# Mutations in a nanobody designed against a carp pyrin domain-containing protein

Target, pyrin domain-containing protein of Cyprinus carpio: MAYVSEQHLAALDDLDTDKLKRFKWRLKNHYCLSSAALEKADAPDTVDLMMKRFGPEEAVKISVEILRKMNQNHVAEQLEDKHKQTGNRLMLKLSL

Starting nanobody (VHH): EVQLVESGGGLVQAGGSLRLSCVASGITLGDHYNAWYRQPPGNERDWVATIYDEGTEDADSVKGRFTVSRDNAKNTLYLQMNSLEPEDTATYYCWDSKKRIWGQGTLVTVSS

The two are predicted to dock like this:
């Protein structure tokens, strides 16, 4: 469901250009996401690349891990908390 | 030891179907998510599908063609692959999110 990708994007949108650059460096060097597309990727492109490589759950878990290593702990906590609630929001949406 | 063992791969013509299996030992599937990934020859390992207790998610490239399922009694994860295309040629890997481990993979070759 695209709802998970929107929550993920919101977290990366909180990063300025320099922080996103550091985030992508960790993706390349610690999680082996080596792509020419990643070098030019903005936040939405980065979410899409992570989603295609890792899938919805691992993409979020990896982002939380990187954000914590970057001392972006507030952003990491918000993403993790919203991700845990995704099942509830998905169920509400499907019941409409 | 904890192991995931994939099977069911083989050579199939475009438009055909295969069902992959992943038998877990040393760990019980369920209460967490499991996934299939694939690695085309000379390329990176990419996500295919994920199963939760409440449902599944599929990569756009396989949506509507592949179905992931899980049989807890047999401790087995499945991937039903229909309408296969040559671009689906890859080694398919089972993933367990609790132990964060891969299987050894099973090769699927789709001929045109």
């Amino acid at each position: 469901m695209a709802y998970v990708s929107e929550q993920h994007l919101a977290a990366l949108d909180d990063l300025d250009t320099d922080k996103l650059k550091r985030f992508k460096w960790r993706l390349k060097n610690h999680y082996c996401l080596s792509s020419a597309a990643l070098e030019k990727a903005d936040a939405p492109d980065t979410v899409d690349l992570m989603m295609k490589r890792f899938g919805p759950e691992e993409a979020v878990k990896i982002s939380v891990e990187i954000l914590r290593k970057m001392n972006q702990n507030h952003v990491a906590e918000q993403l993790e908390d919203k991700h845990k609630q995704t099942g509830n929001r998905l169920m509400l949406k499907l019941s409409l | 030891e904890v192991q995931l063992v994939e099977s069911g791969g083989g050579l199939v013509q475009a438009g055909g179907s295969l069902r992959l299996s992943c038998v877990a030992s040393g760990i019980t599937l369920g209460d967490h998510y499991n996934a299939w990934y694939r690695q085309p020859p000379g390329n990176e390992r990419d996500w295919v599908a994920t199963i939760y207790d409440e449902g599944t998610e599929d990569a756009d490239s396989v949506k509507g063609r592949f179905t992931v399922s899980r049989d807890n009694a047999k401790n087995t994860l499945y991937l039903q692959m229909n309408s296969l295309e040559p671009e689906d040629t890859a080694t398919y890997y089972c993933w367990d999110s609790k132990k964060r481990i891969w299987g050894q993979g099973t090769l699927v070759t789709v001929s045109s």

The starting site centers on target residues Met51 to Glu58 (numbering is sequential along each chain). Binder framework residues Tyr37 and Trp47 cover target Phe54 and its surroundings, while binder Glu44 and Asp46 form salt bridges with target Arg53. The binder's CDR loops meet the target's acidic Glu57 and Glu58. All structures and binding effects are computed, and none has been tested experimentally.

## Design 1: R100H

As a result of R100H, predicted affinity holds about level. Arg100 in the binder's CDR3 forms a salt bridge with target Glu58, whereas the shorter, mostly neutral histidine finds no lasting partner and the binder shifts. The contacts do not explain why this is tolerated. The starting sequence remains the working design.

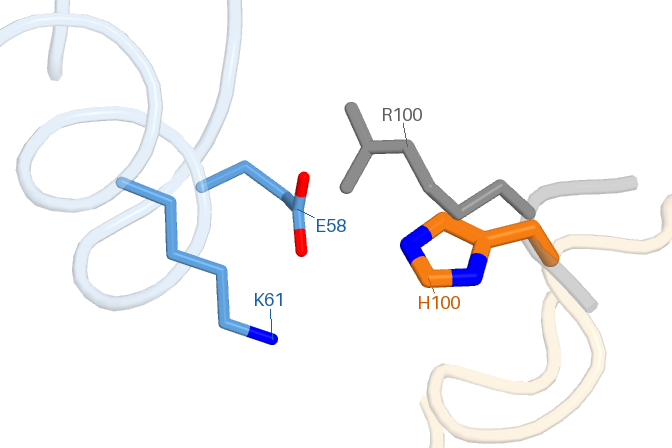
R100H near target Glu58 and Lys61, with the old side chain gray, the new one orange and target residues blue. In every panel, a dashed line is a polar contact in that particular model; the text counts only contacts that most of the models share.

## Design 2: E54D and E57I

In silico, the E54D/E57I variant's affinity improves over the working design, and both CDR2 mutations are kept. Binder Ile57 packs against target Met1 and Pro56, giving up glutamate's hydrogen bond to the Met1 backbone, and binder Glu44 loses its salt bridge. Neither acid at binder position 54 holds a contact. Isoleucine may suit its nonpolar neighbors, but neither mutation is tested alone.

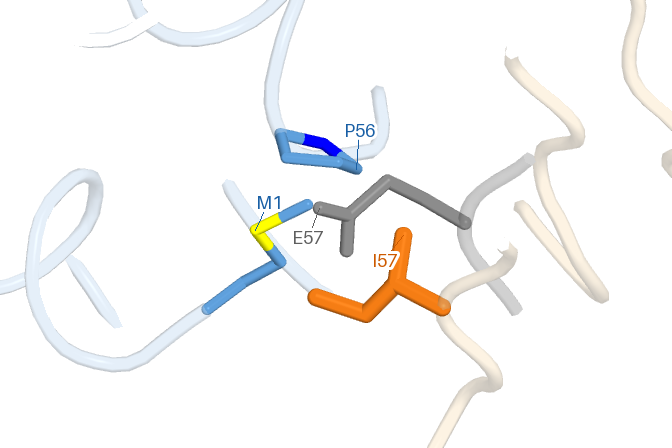
E57I with target Met1 and Pro56.

## Design 3: W95S

W95S seems to enhance predicted affinity and is carried forward. The binder's CDR3 tryptophan only grazes target Glu58, and serine has no persistent contact. Binder Tyr33 switches its hydrogen bond from target Glu58 to Lys61, while binder Arg100 gains a salt bridge to target Glu65 and escapes the like charge of Lys61. Removing bulk may let these neighbors settle more favorably.

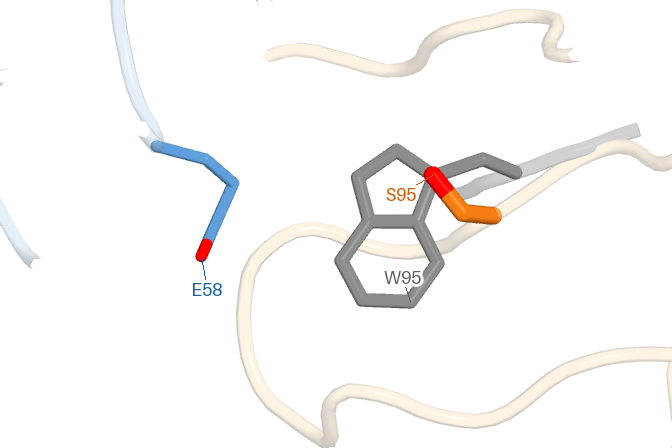
W95S with target Glu58.

## Design 4: I57E and S97I

With I57E and S97I, modeled binding suffers greatly. Binder position 57 leaves target Leu92, its current partner, for Met1 and Pro56. In CDR3, Ile97 retains a backbone hydrogen bond to target Lys61 and adds packing against target Glu57, but the binder moves and its Tyr33 releases Lys61. Lost hydrophobic contact may contribute, though the mutations' effects cannot be separated.

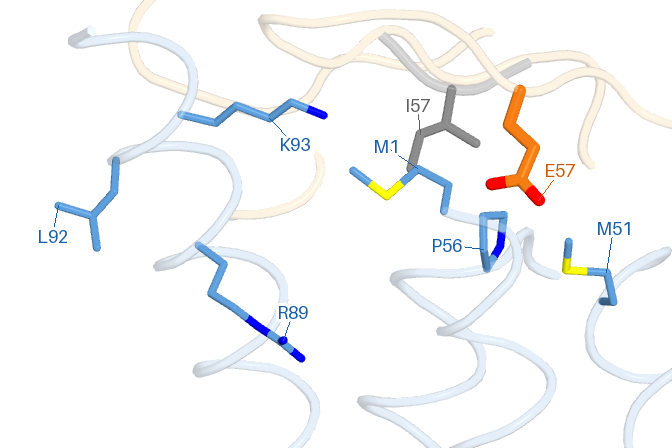
I57E with target Met1, Pro56 and Leu92.

## Design 5: D54Y and R100Y

The D54Y/R100Y variant gives a predicted affinity loss. In the working design, binder Asp54 pairs with target Arg89, and binder Arg100 with target Glu58 and Glu65. Neutral tyrosines cannot replace these salt bridges, which plausibly explains the decline. In the shifted binder, Tyr54 merely brushes target Met91 and Ser95, and Tyr100 is disengaged.

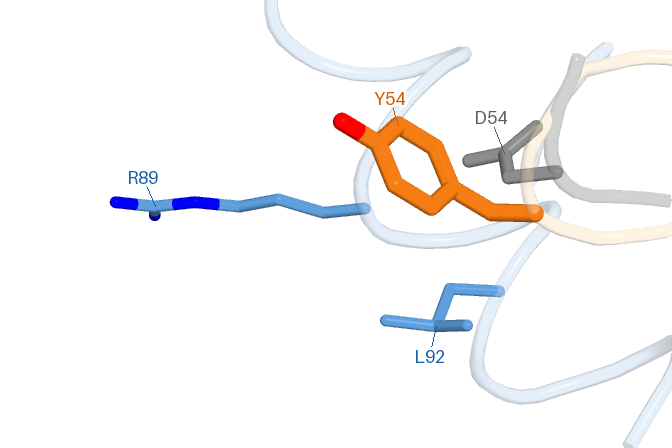
D54Y with target Arg89 and Leu92.

## Design 6: Y52E and I57N

Predicted affinity for the target after Y52E and I57N is sharply reduced. Tyr52 in the binder's CDR2 packs against and hydrogen-bonds to target Glu57, so glutamate here places a probably repulsive charge beside that acid. Binder Asn57 meets target Pro56 instead of Leu92, and as the complex rearranges, binder Tyr33 moves its hydrogen bonding to target Glu58.

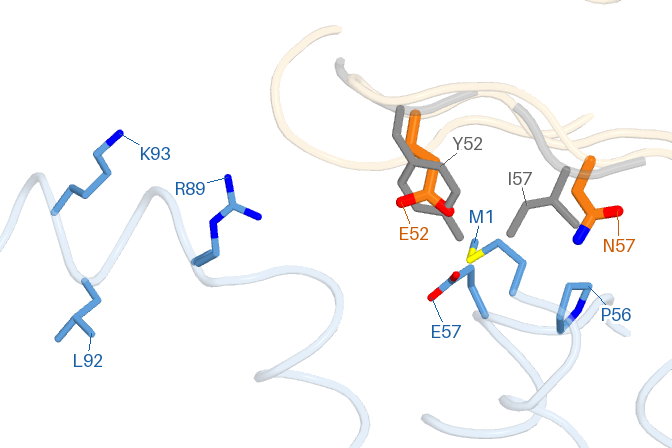
Y52E and I57N with target Pro56, Glu57 and Leu92.

## Design 7: Y52N and R100P

As a result of Y52N and R100P, computed affinity decreases steeply. Binder Asn52 lies against target Met91 rather than Glu57, and binder Pro100 forfeits the salt bridges to target Glu58 and Glu65. The repositioned binder regains the bridge from its Glu44 to target Arg53, apparently too little compensation.

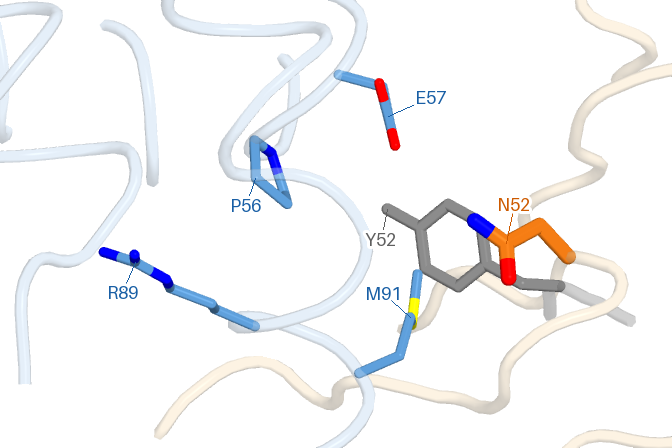
Y52N with target Glu57 and Met91.

## Design 8: T50I and D54L

In silico, the T50I/D54L variant's affinity falls far below that of the working design. Beforehand, binder Thr50 lightly contacts target Pro56 and binder Asp54 pairs with target Arg89. Leucine cannot supply that charge, but this more hydrophobic CDR2 yields no reliable binding geometry, so the cause is uncertain.

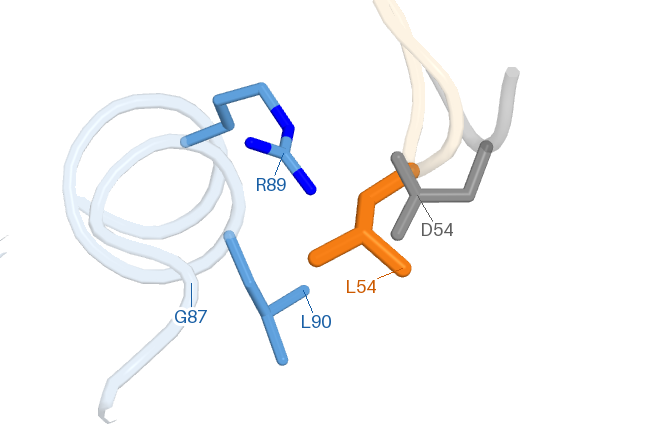
D54L overlaid on the earlier design's pose, with target Gly87, Arg89 and Leu90.

## Design 9: G55Q and R100H

G55Q with R100H seems to diminish predicted affinity severely. Binder Gln55 reaches target Met91 and Leu92, where glycine has no stable contact, but the binder shifts and its Tyr52 leaves target Glu57. Binder His100 loses arginine's salt bridges. R100H alone is tolerated in design 1, although Arg100 there has yet to engage target Glu65, so either mutation could be responsible.

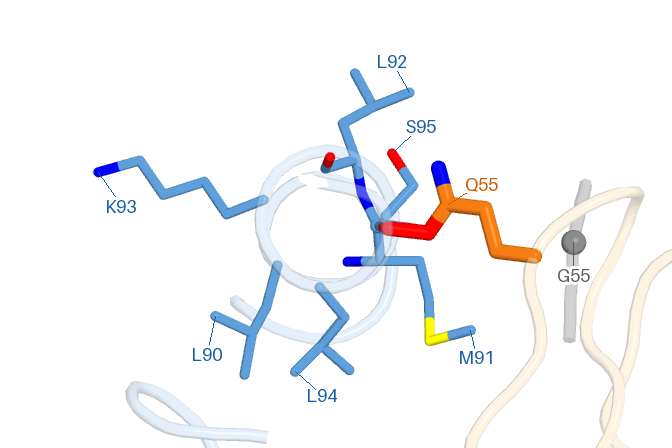
G55Q with target Leu90 through Ser95.

## Design 10: Y52S

With Y52S, modeled binding suffers heavily. Serine only skims target Met91, losing tyrosine's packing and hydrogen bond with target Glu57. The binder shifts, and its Tyr33 trades target Lys61 for Glu58. This single mutation suggests that a hydroxyl is not enough at binder position 52 without the ring's reach and surface.

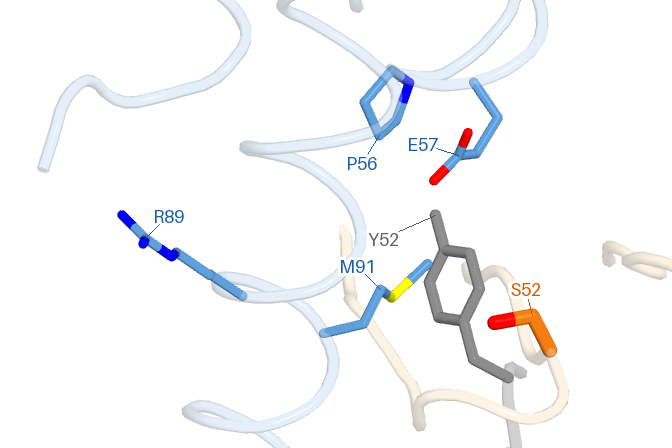
Y52S with target Glu57 and Met91.

## Design 11: Y52R and G55D

The Y52R/G55D variant gives a large predicted affinity loss. Binder Arg52 forms a salt bridge with target Glu57 and hydrogen-bonds to the Gly87 backbone, while binder Asp55 hardly reaches target Asn88 and Leu90. The binder is displaced, breaking its Tyr33 bond to target Lys61. Complementary charge may be a poor substitute for aromatic packing, though G55D could also be costly.

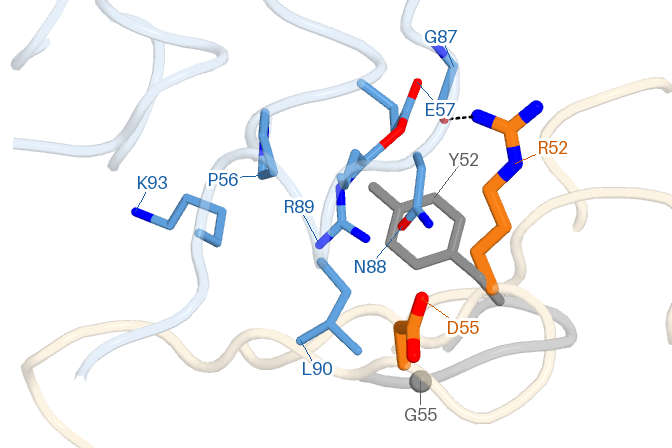
Y52R and G55D with target Glu57, Gly87, Asn88 and Leu90.

## Design 12: G55D and R100K

Expected affinity after G55D and R100K is greatly reduced. Binder Lys100 keeps the salt bridge to target Glu65 but not Glu58, and binder Asp55 makes only glancing contact with target Met91 and Ser95. As in design 9, the binder moves and its Tyr52 leaves target Glu57, hinting that the binder's flexible Gly55 helps shape CDR2.

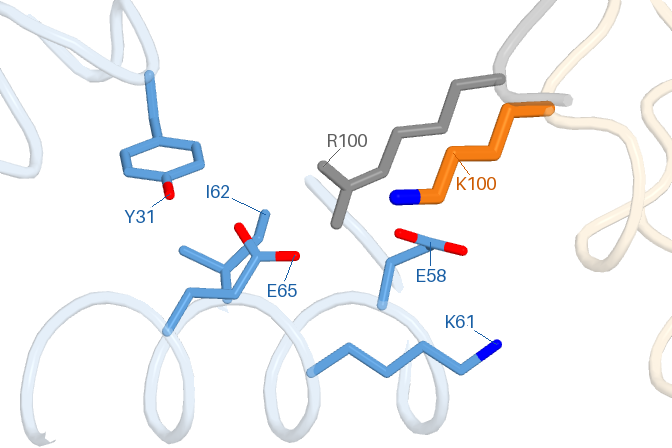
R100K with target Glu58, Lys61 and Glu65.

## Design 13: Y33P and D53T

As a result of Y33P and D53T, predicted affinity increases, and this variant replaces design 3 as the working design. Pro33 in CDR1 gives up the hydrogen bond to target Lys61 but packs against target Glu57 and Asn88. Binder Thr53, replacing an unengaged aspartate, rests against Asn88 and hydrogen-bonds to its backbone. Binder Gly30 also bonds to Asn88, and binder Asp60 to target Met1. Closer loop contact around Asn88 probably helps, with credit belonging to the pair.

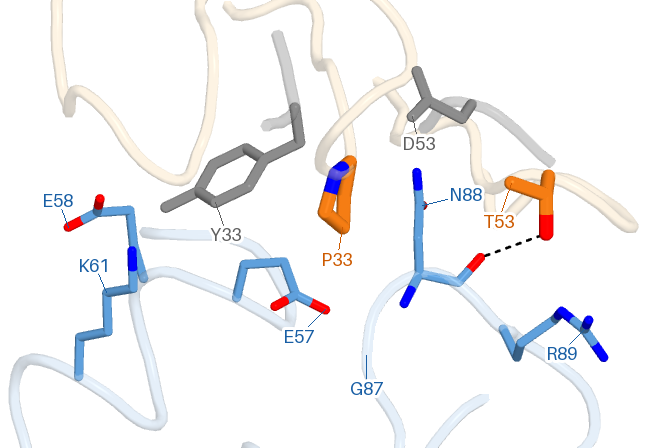
Y33P and D53T with target Glu57, Lys61 and Asn88.

## Design 14: S97E

In silico, the S97E variant's affinity is on par with the working design, which keeps serine. Binder Glu97 preserves the packing against target Glu57 and the backbone hydrogen bond to target Lys61, while approaching the like charge of target Glu58. Reliance on the backbone may explain this tolerance.

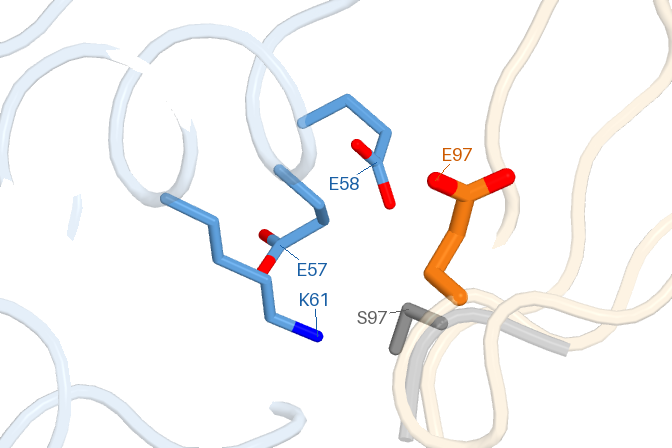
S97E with target Glu57, Glu58 and Lys61.

## Design 15: P33R and D54G

P33R with D54G seems to diminish predicted affinity sharply. Binder Arg33 gains a salt bridge to target Glu57, but it and binder Gly30 and Tyr52 lose contact with target Asn88. Glycine removes binder Asp54's current packing against target Arg89 and Leu90 and its hydrogen bonds to the Leu90 and Met91 backbone. These losses likely outweigh the new charge pair.

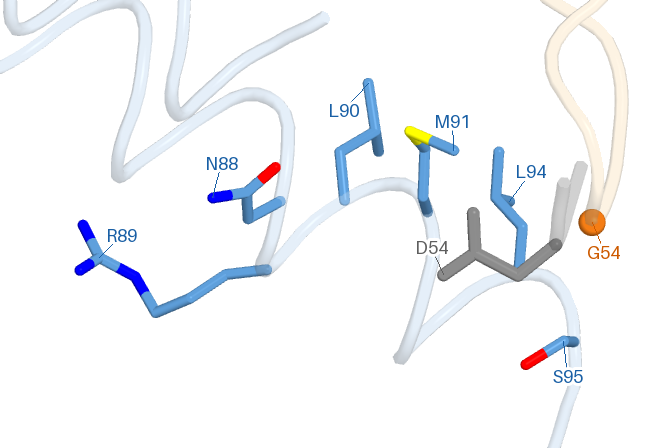
D54G with target Arg89, Leu90 and Met91.

## Design 16: Y52W and T53V

With Y52W and T53V, modeled binding is essentially unaffected, and neither is kept. Binder Trp52 retains tyrosine's hydrogen bond to target Glu57 and its packing against Glu57, Asn88, Leu90 and Lys93, adding target Pro56. Binder Val53 preserves backbone pairing with target Asn88, although some packing elsewhere lapses. An aromatic hydrogen-bond donor and intact backbone pairing appear sufficient here.

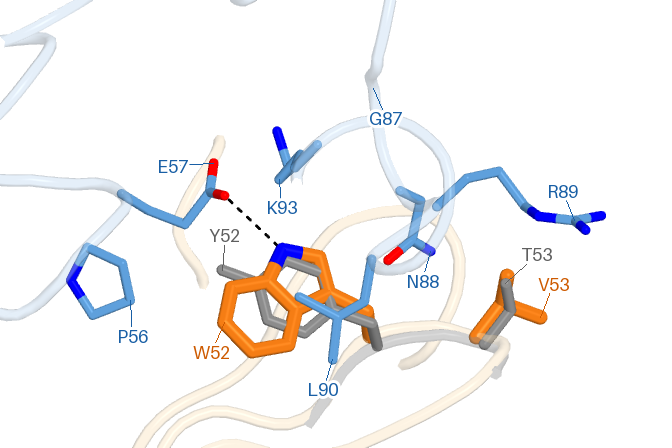
Y52W and T53V with target Pro56, Glu57, Asn88, Leu90 and Lys93.

## Design 17: G30H

The G30H variant gives predicted affinity parity and is not adopted. Both residues at this binder CDR1 position hydrogen-bond to target Asn88 through the backbone, so the added side chain probably contributes little.

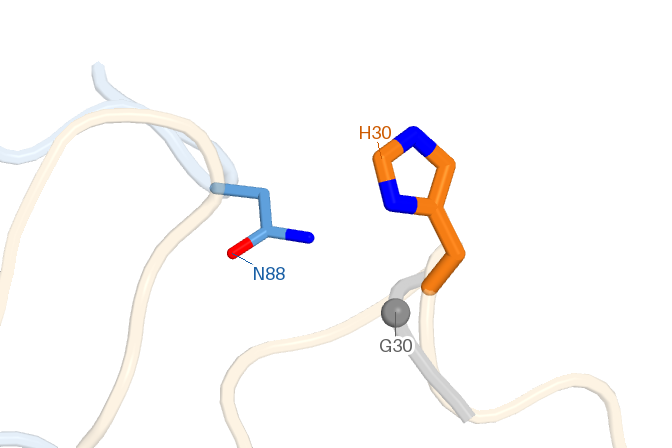
G30H with target Asn88.

## Combined mutations: Y33P, D53T, E54D, E57I and W95S

Design 13 is the best overall, with a confidently modeled interface and predicted binding far better than at the start.

Final sequence: EVQLVESGGGLVQAGGSLRLSCVASGITLGDHPNAWYRQPPGNERDWVATIYTDGTIDADSVKGRFTVSRDNAKNTLYLQMNSLEPEDTATYYCSDSKKRIWGQGTLVTVSS

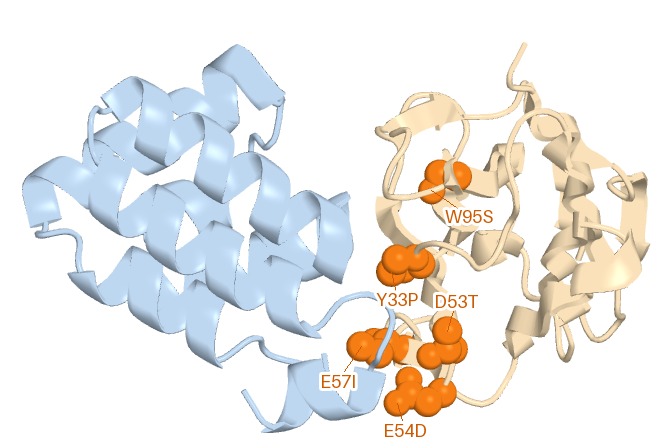
The final complex, with the target pale blue, the binder pale orange and side chains differing from the start as orange spheres.

## What the predictions favor

The favored binder rests its aromatic Tyr37 and Trp47 around target Phe54 and pairs its acidic Asp46 with target Arg53, although these framework positions are never varied. At binder position 52, the predictions favor tyrosine or tryptophan, which can both pack against and hydrogen-bond to target Glu57.

They also favor the binder's compact Pro33 and Thr53 together at target Asn88, its Asp54 along target Arg89 to Met91, and its nonpolar Ile57 against target Tyr3 and Leu90. In CDR3, small Ser95 is preferred to tryptophan, and Arg100 spans target Glu58 and Glu65. Binder positions 30 and 97 bond through the backbone and tolerate the single substitutions tried.

The clearest thing to avoid is a small, nonaromatic residue at binder position 52. Replacing binder Gly55, or removing Asp54 or Arg100 once their contacts are established, is also disfavored, though that evidence comes from paired mutations. A new salt bridge to target Glu57 does not rescue predicted binding in either design that gains one.